A phenylalanine sits on a strand of the DUF7480 domain-containing protein from Enterobacterales, amid a mix of nonpolar, polar and charged side chains. This surface is the target of an 89-residue helical minibinder. The structures and changes in binding described here are all inferred by computation, and none is measured.

Target, possibly a single domain of the protein: MKKYLVLFTACLLVGCPGPGDKLTPRFPAVVTAKDNHVCILSSMKAGDNIRFVQIYSESGDKLIKAIDNDVFFVEPGRCMPVFDYAFRPGKRYSVAYDIQTPEGSHLITAAFMVVSDERGNLRVNH

Starting binder: SYSLEELLQMAKALLKKHPSKKLNLYYRLFKSTYQLFVATGDEYFFQMMRNTIIDLAEQLIERTGDPDAIFFLEAAKKSFDELAKELFQ

Computed backbone of the complex, before any changes:
């Protein structure tokens, strides 16, 4: 109830996006565990480039990285970069990748829990 | 406290004053996550906005020492704390 009232009021006070404003598209990523590593699967297309990575946990550990490289592409089905960020079992994580395309930009996002199974292998729950 | 749109304008003004290709990527992400938050009400995008703008402010302080960046950091922290209480408490 309150969140809808705030969103409605914010549109009236600041104005809804106009004809020239575009809502940035957002696509959820598939996240898996491969060989005891968290893998956020790429859905990037040729000509796409990563411009920003944000990873954070409920415990406050975070990675915030702006990427101004001319080219940063990860083939579809490969793992998106997590750099030196360490995923630990028992924690919930949120990730976002700002993707620049020839036509504009979009976000690739995920929210997930990392757990250990009975054998000590990492698993990902959404 | 300030609205999210006011914080966006403060960030824009600071980046006009202190141009940086890398820091403009923070402004883009803030704007994108703001638009997605307005559209969805999802706490996920709220937290992304908060993380993005606080880190931008800290980077501006570290690079420039501009008192306006210090003011922006404190305004952002207070405004996001108040909004979080209103929206998610």

Each round makes one or more replacements in the parent, the best design so far, and is judged against it.

## Round 1

Q: What does E5I do in the binder's first helix?

A: It is predicted to weaken binding. Glu5 has no lasting target contact, and Ile5 only grazes target Val14 and Gly15. Binder Leu4 and Tyr34 gain contacts in that stretch, so the contacts do not explain the loss. The parent stays.

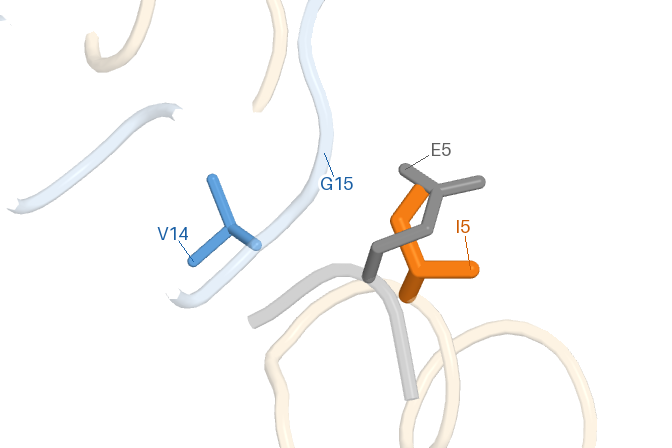
E5I beside target Val14 and Gly15, with the old side chain gray, the new one orange and target residues blue. Dashes in these pictures mark polar contacts in a single prediction; the text counts only contacts that most of the models share.

## Round 2

Q: How does F37P fare in helix 2?

A: Binding is predicted to weaken greatly, and Phe37 stays. It has no steady partner on the target, yet the proline variant cannot be placed reliably. Proline lacks a backbone amide hydrogen and probably disrupts this interface helix.

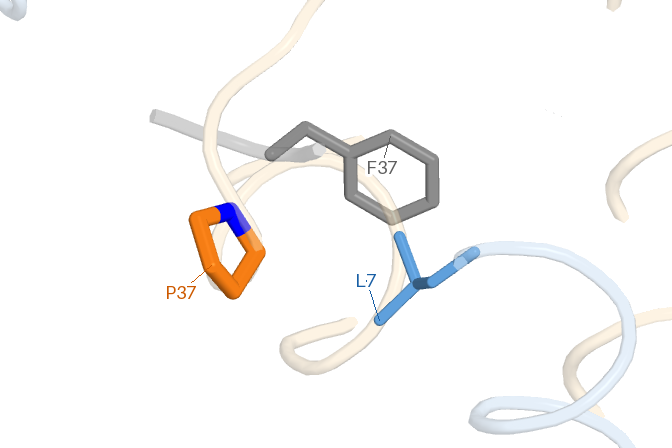
F37P, laid onto the parent's pose, near target Leu7.

## Round 3

Q: What follows from K22R in helix 2?

A: The replacement is predicted to weaken binding sharply and is dropped. Lys22 rests against target Ala66, whereas Arg22 lies against target Asp68, and binder Leu36 loses touch with target Arg26. The charge is unchanged, so arginine's broader tip may be what fits poorly.

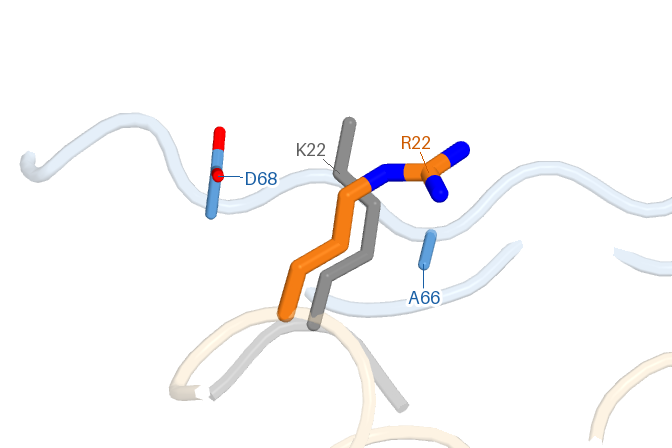
K22R with target Ala66 and Asp68.

## Round 4

Q: What happens with T40Y/N51F, in helices 2 and 3?

A: Together they are predicted to weaken binding, so neither is kept. Thr40 has no regular contact, and Tyr40 merely brushes target Phe8. Phe51 trades Asn51's hydrogen bond to target Gln54 for packing against target Tyr56 and Lys62, while binder Leu36 leaves target Leu107. Either replacement could be responsible.

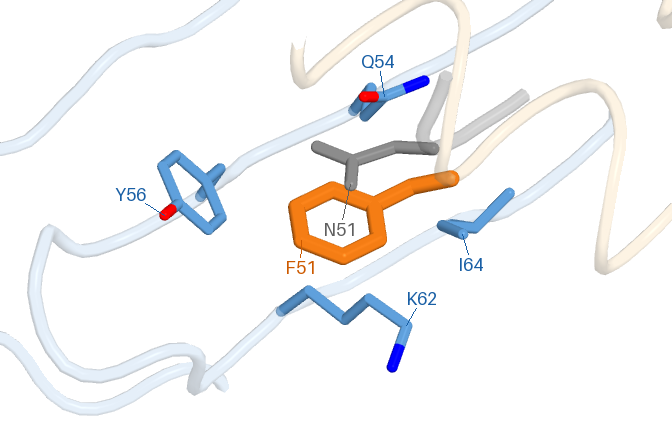
N51F with target Gln54, Tyr56, Lys62 and Ile64.

## Round 5

Q: How does K21Y/Y26I, in helix 2, compare with the parent?

A: This pair is predicted to weaken binding severely and is set aside. In the parent, Lys21 skims target Asp68 and Asp70, while Tyr26 covers target Phe52, Ile64 and Ala66. The variant has no dependable placement. Losing a broad ring over that nonpolar patch is a plausible cause, though Y26I is not tested alone.

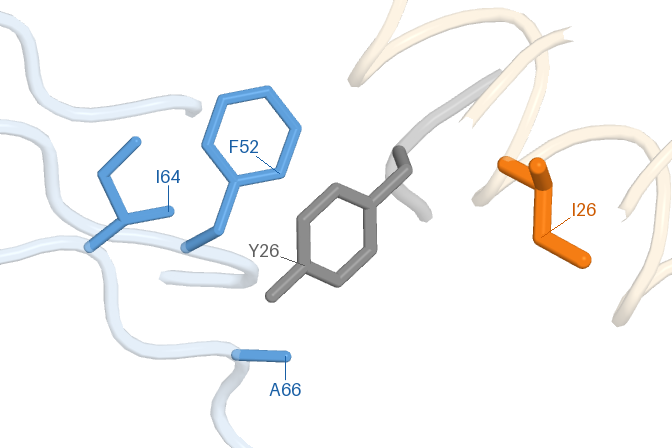
Y26I with target Phe52, Ile64 and Ala66.

## Round 6

Q: What comes of L36Q/Y44A, in helices 2 and 3?

A: The pair is predicted to strengthen binding and becomes the parent. Leu36 touches target Leu23, Arg26 and Leu107. Gln36 stays against Arg26 and hydrogen-bonds to it and to the target's Thr24 backbone, which suggests an amide suits this loop edge.

Tyr44 contacts target Ser94, Thr109, Ala110 and Ala111 and bonds to the backbone of Val95 and Ala110, whereas Ala44 scarcely reaches Ser94. Elsewhere, binder Tyr34, Gln35 and Leu83 gain contacts, while Ser32 and Ala39 lose some. Neither replacement can take sole credit.

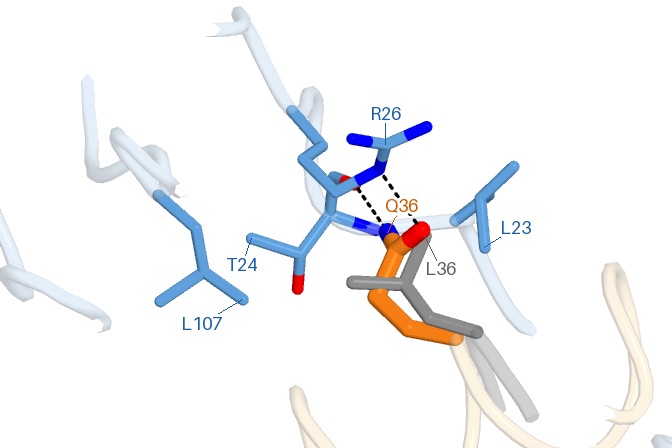
L36Q with target Leu23, Thr24, Arg26 and Leu107.

## Round 7

Q: What is the effect of K22N/A44Y, in helices 2 and 3?

A: It is predicted to weaken binding greatly, and the parent stands. Tyr44 regains contact with target Thr109 and the Val95 backbone. The shorter Asn22 hardly reaches target Ala66 and Asp68, and binder Tyr26 also loses Ala66. Given K22R, the loss of lysine is a likely contributor, but the tyrosine may share the blame.

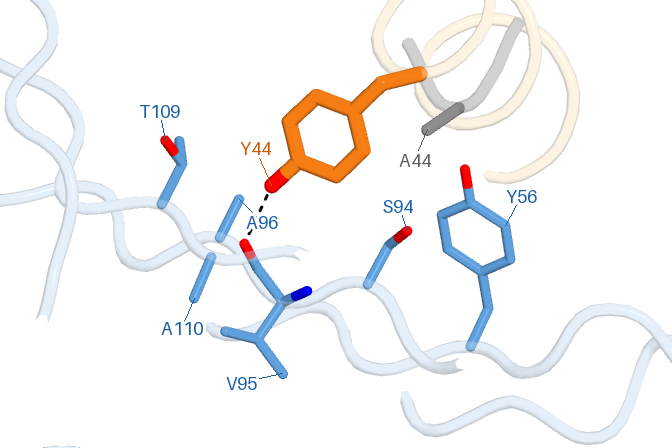
A44Y with target Tyr56, Ser94, Val95, Ala96, Thr109 and Ala110.

## Round 8

Q: What does L29F do in helix 2?

A: It is predicted to strengthen binding and is carried forward. Leu29 meets only target Phe52, while Phe29 also reaches Gln54, Ala96 and Leu107. The larger ring probably fills the space over these strands more completely.

The binder shifts as well. Its Leu25 leaves target Phe52 and meets Asp68, and its Tyr34 and Gln36 lose hydrogen bonds to target Gly15 and Arg26, respectively.

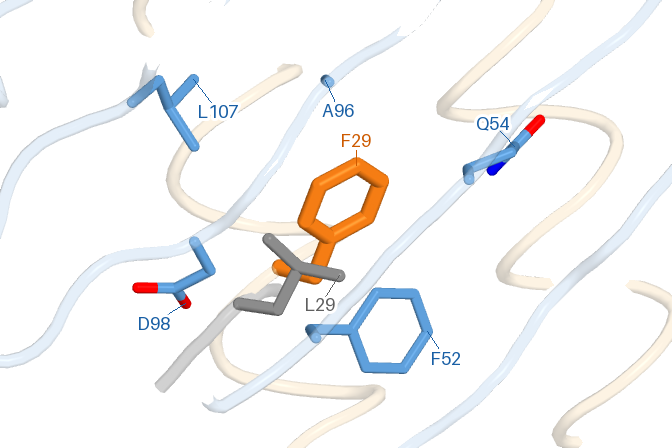
L29F with target Phe52, Gln54, Ala96, Asp98 and Leu107.

## Round 9

Q: How does R28Y fare in helix 2?

A: Predicted binding is about the same, and Arg28 stays. Arginine forms a salt bridge with target Asp98 and a hydrogen bond to Gln100, while tyrosine only brushes Asp98. New packing, by binder Leu25 against target Ile67 and binder Phe29 against Asp98, may offset the loss.

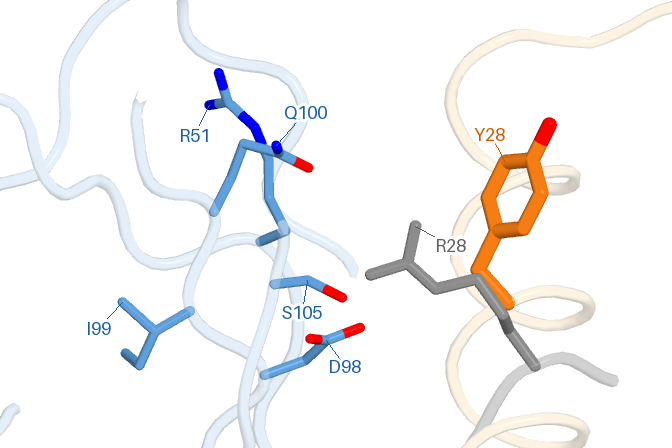
R28Y with target Arg51, Asp98, Ile99, Gln100 and Ser105.

## Round 10

Q: What follows from Q47V in helix 3?

A: Binding is predicted to hold steady, and the parent is retained. Both glutamine and valine lean against target Tyr56, suggesting that this contact does not need an amide.

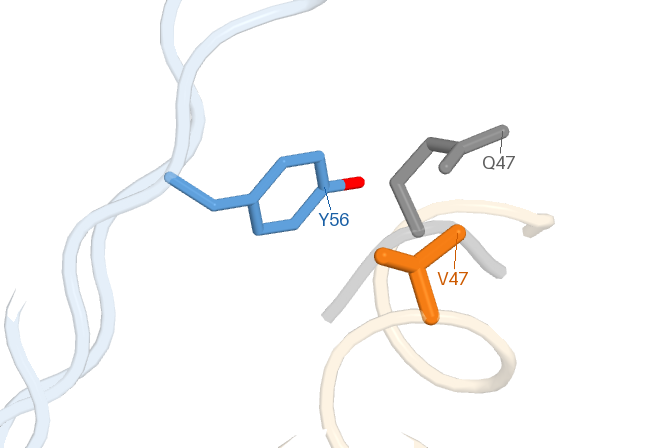
Q47V with target Tyr56.

## Round 11

Q: What does N51F do on its own?

A: It leaves predicted binding essentially unchanged and is not adopted. In this parent, Asn51 hydrogen-bonds to target Gln54 and touches Lys62. Phe51 lies against both and against target Tyr56, perhaps repaying the lost bond with packing. This points toward T40Y in round 4, although the parent differs.

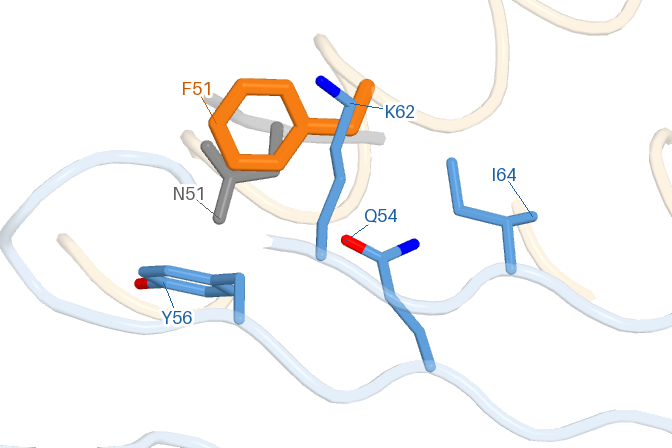
N51F with target Gln54, Tyr56, Lys62 and Ile64.

## Round 12

Q: How does Q47I, in helix 3, compare with the parent?

A: Little change in binding is predicted, so Gln47 remains. Isoleucine keeps the contact with target Tyr56, as valine does. Extra nonpolar surface apparently earns nothing here.

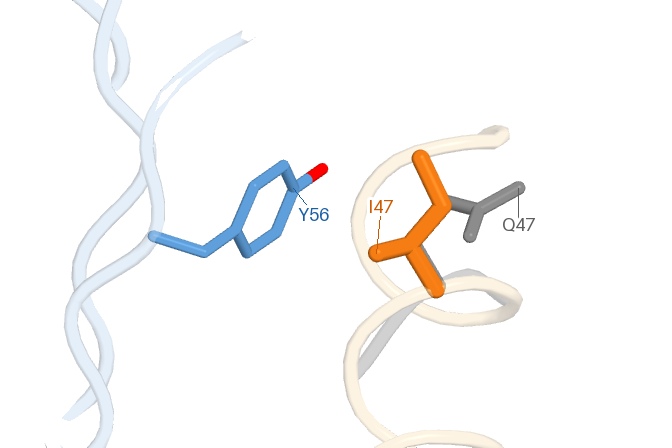
Q47I with target Tyr56.

## Round 13

Q: What happens with Y26F in helix 2?

A: Modelled binding stays level, and Tyr26 is kept. Phenylalanine covers the same target residues, Phe52, Ile64 and Ala66. The ring therefore seems to do the work, with the hydroxyl dispensable.

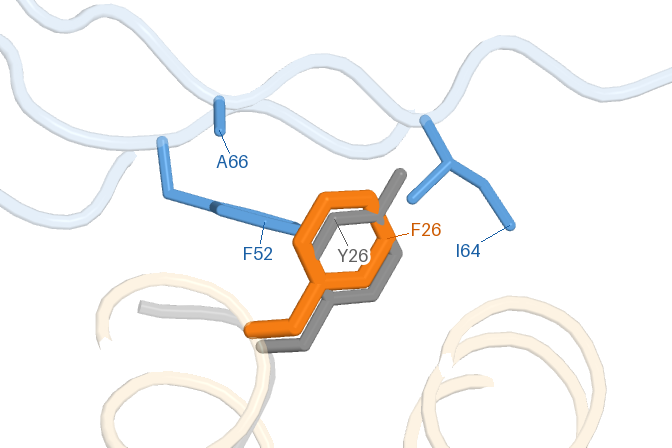
Y26F with target Phe52, Ile64 and Ala66.

## Round 14

Q: What comes of N51H/L87F, in helices 3 and 4?

A: The pair is predicted to leave binding much as it is, and the parent stays. His51 preserves Asn51's hydrogen bond to target Gln54 while lying against Gln54, Tyr56 and Lys62. Phe87 gives up Leu87's contact with target Lys3. The effects may cancel, or both may be small.

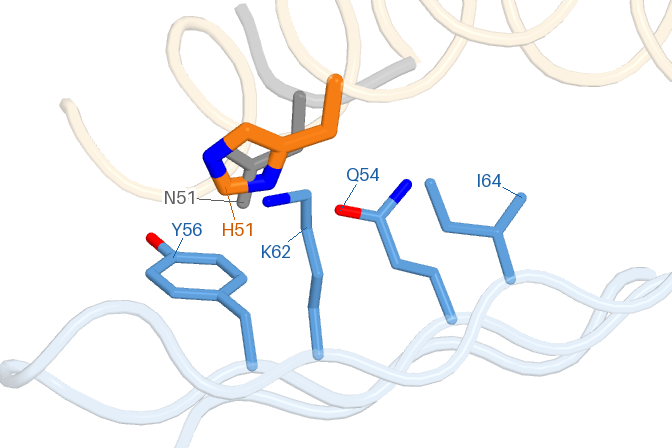
N51H with target Gln54, Tyr56, Lys62 and Ile64.

## Round 15

Q: What is the effect of R28K/Q36W in helix 2?

A: Computed binding is comparable, and neither is carried forward. Lys28 keeps the salt bridge to target Asp98 and bonds to target Ser105 instead of Gln100. Trp36 retains Gln36's contact with target Arg26 and its bond to the Thr24 backbone, and adds target Leu23. Binder Leu4 also meets target Val14. Preserving a positive charge and a hydrogen-bond donor may explain the tolerance.

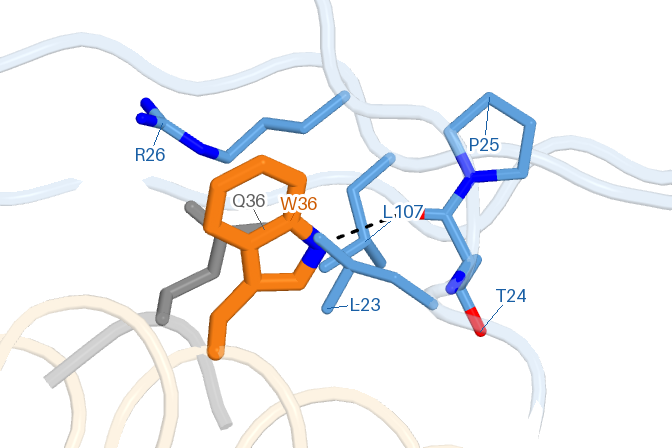
Q36W with target Leu23, Thr24, Pro25, Arg26 and Leu107.

## Round 16

Q: How does Y34M fare in helix 2?

A: No appreciable change in binding is predicted, and Tyr34 stays. It has no persistent target contact in this parent, while Met34 reaches target Val14. That nonpolar contact may be too peripheral to matter.

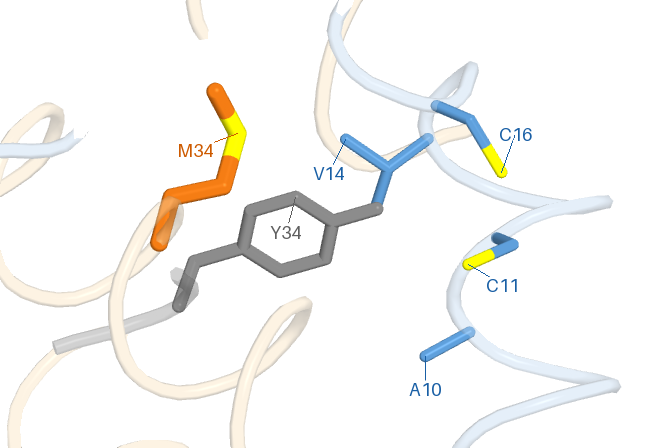
Y34M with target Ala10, Cys11, Val14 and Cys16.

## Round 17

Q: What does D55E do in helix 3?

A: Binding is predicted to stay about the same, so Asp55 remains. Both acids rest against target Ile64, and the longer one finds no new partner.

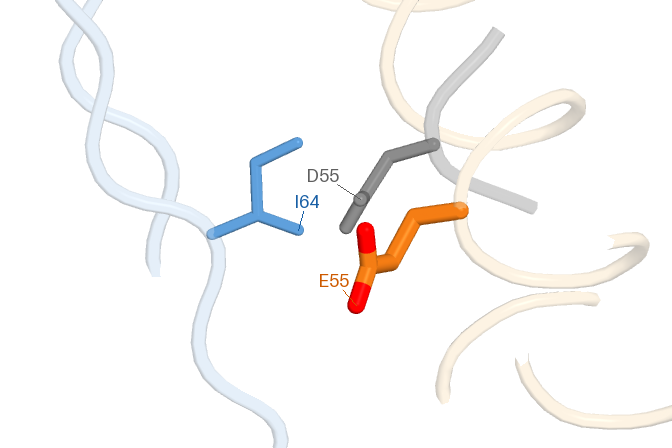
D55E with target Ile64.

## The resulting design

The best design is the round 8 variant, which carries L29F/L36Q/Y44A and is predicted to bind far more strongly than the start.

Final binder: SYSLEELLQMAKALLKKHPSKKLNLYYRFFKSTYQQFVATGDEAFFQMMRNTIIDLAEQLIERTGDPDAIFFLEAAKKSFDELAKELFQ

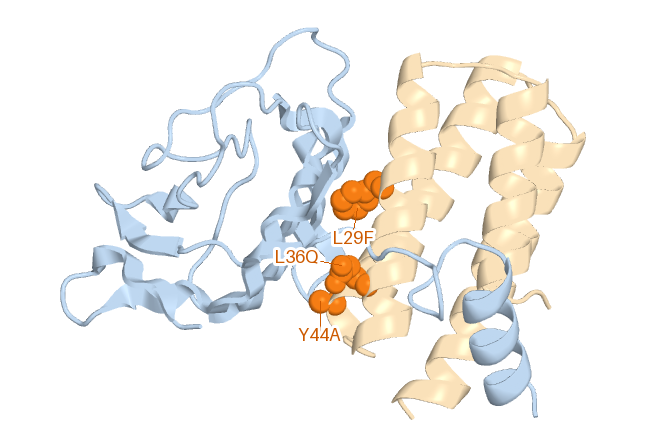
The final complex, with the target pale blue, the binder pale orange and the side chains that differ from the start as orange spheres.

## What this target wants

The predictions favor a binder that lays helices 2 and 3 across the target's strands, with aromatic rings at binder positions 26 and 29 against target Phe52 and its neighbors. They also favor Lys22 beside target Ala66, and a hydrogen-bond donor at 36 facing the target's Thr24 backbone, combined with alanine at 44. Binder Met48 and Thr52 engage target Gln54 in the model, but neither is varied.

Binder positions 28, 34, 47, 51 and 55 accept the alternatives tried in the final parent without predicted gain. The predictions argue against proline within helix 2, isoleucine at 5 and replacing Lys22. Less certainly, because they are tested only in pairs, tyrosine at 40 and losing the ring at 26 are also disfavored.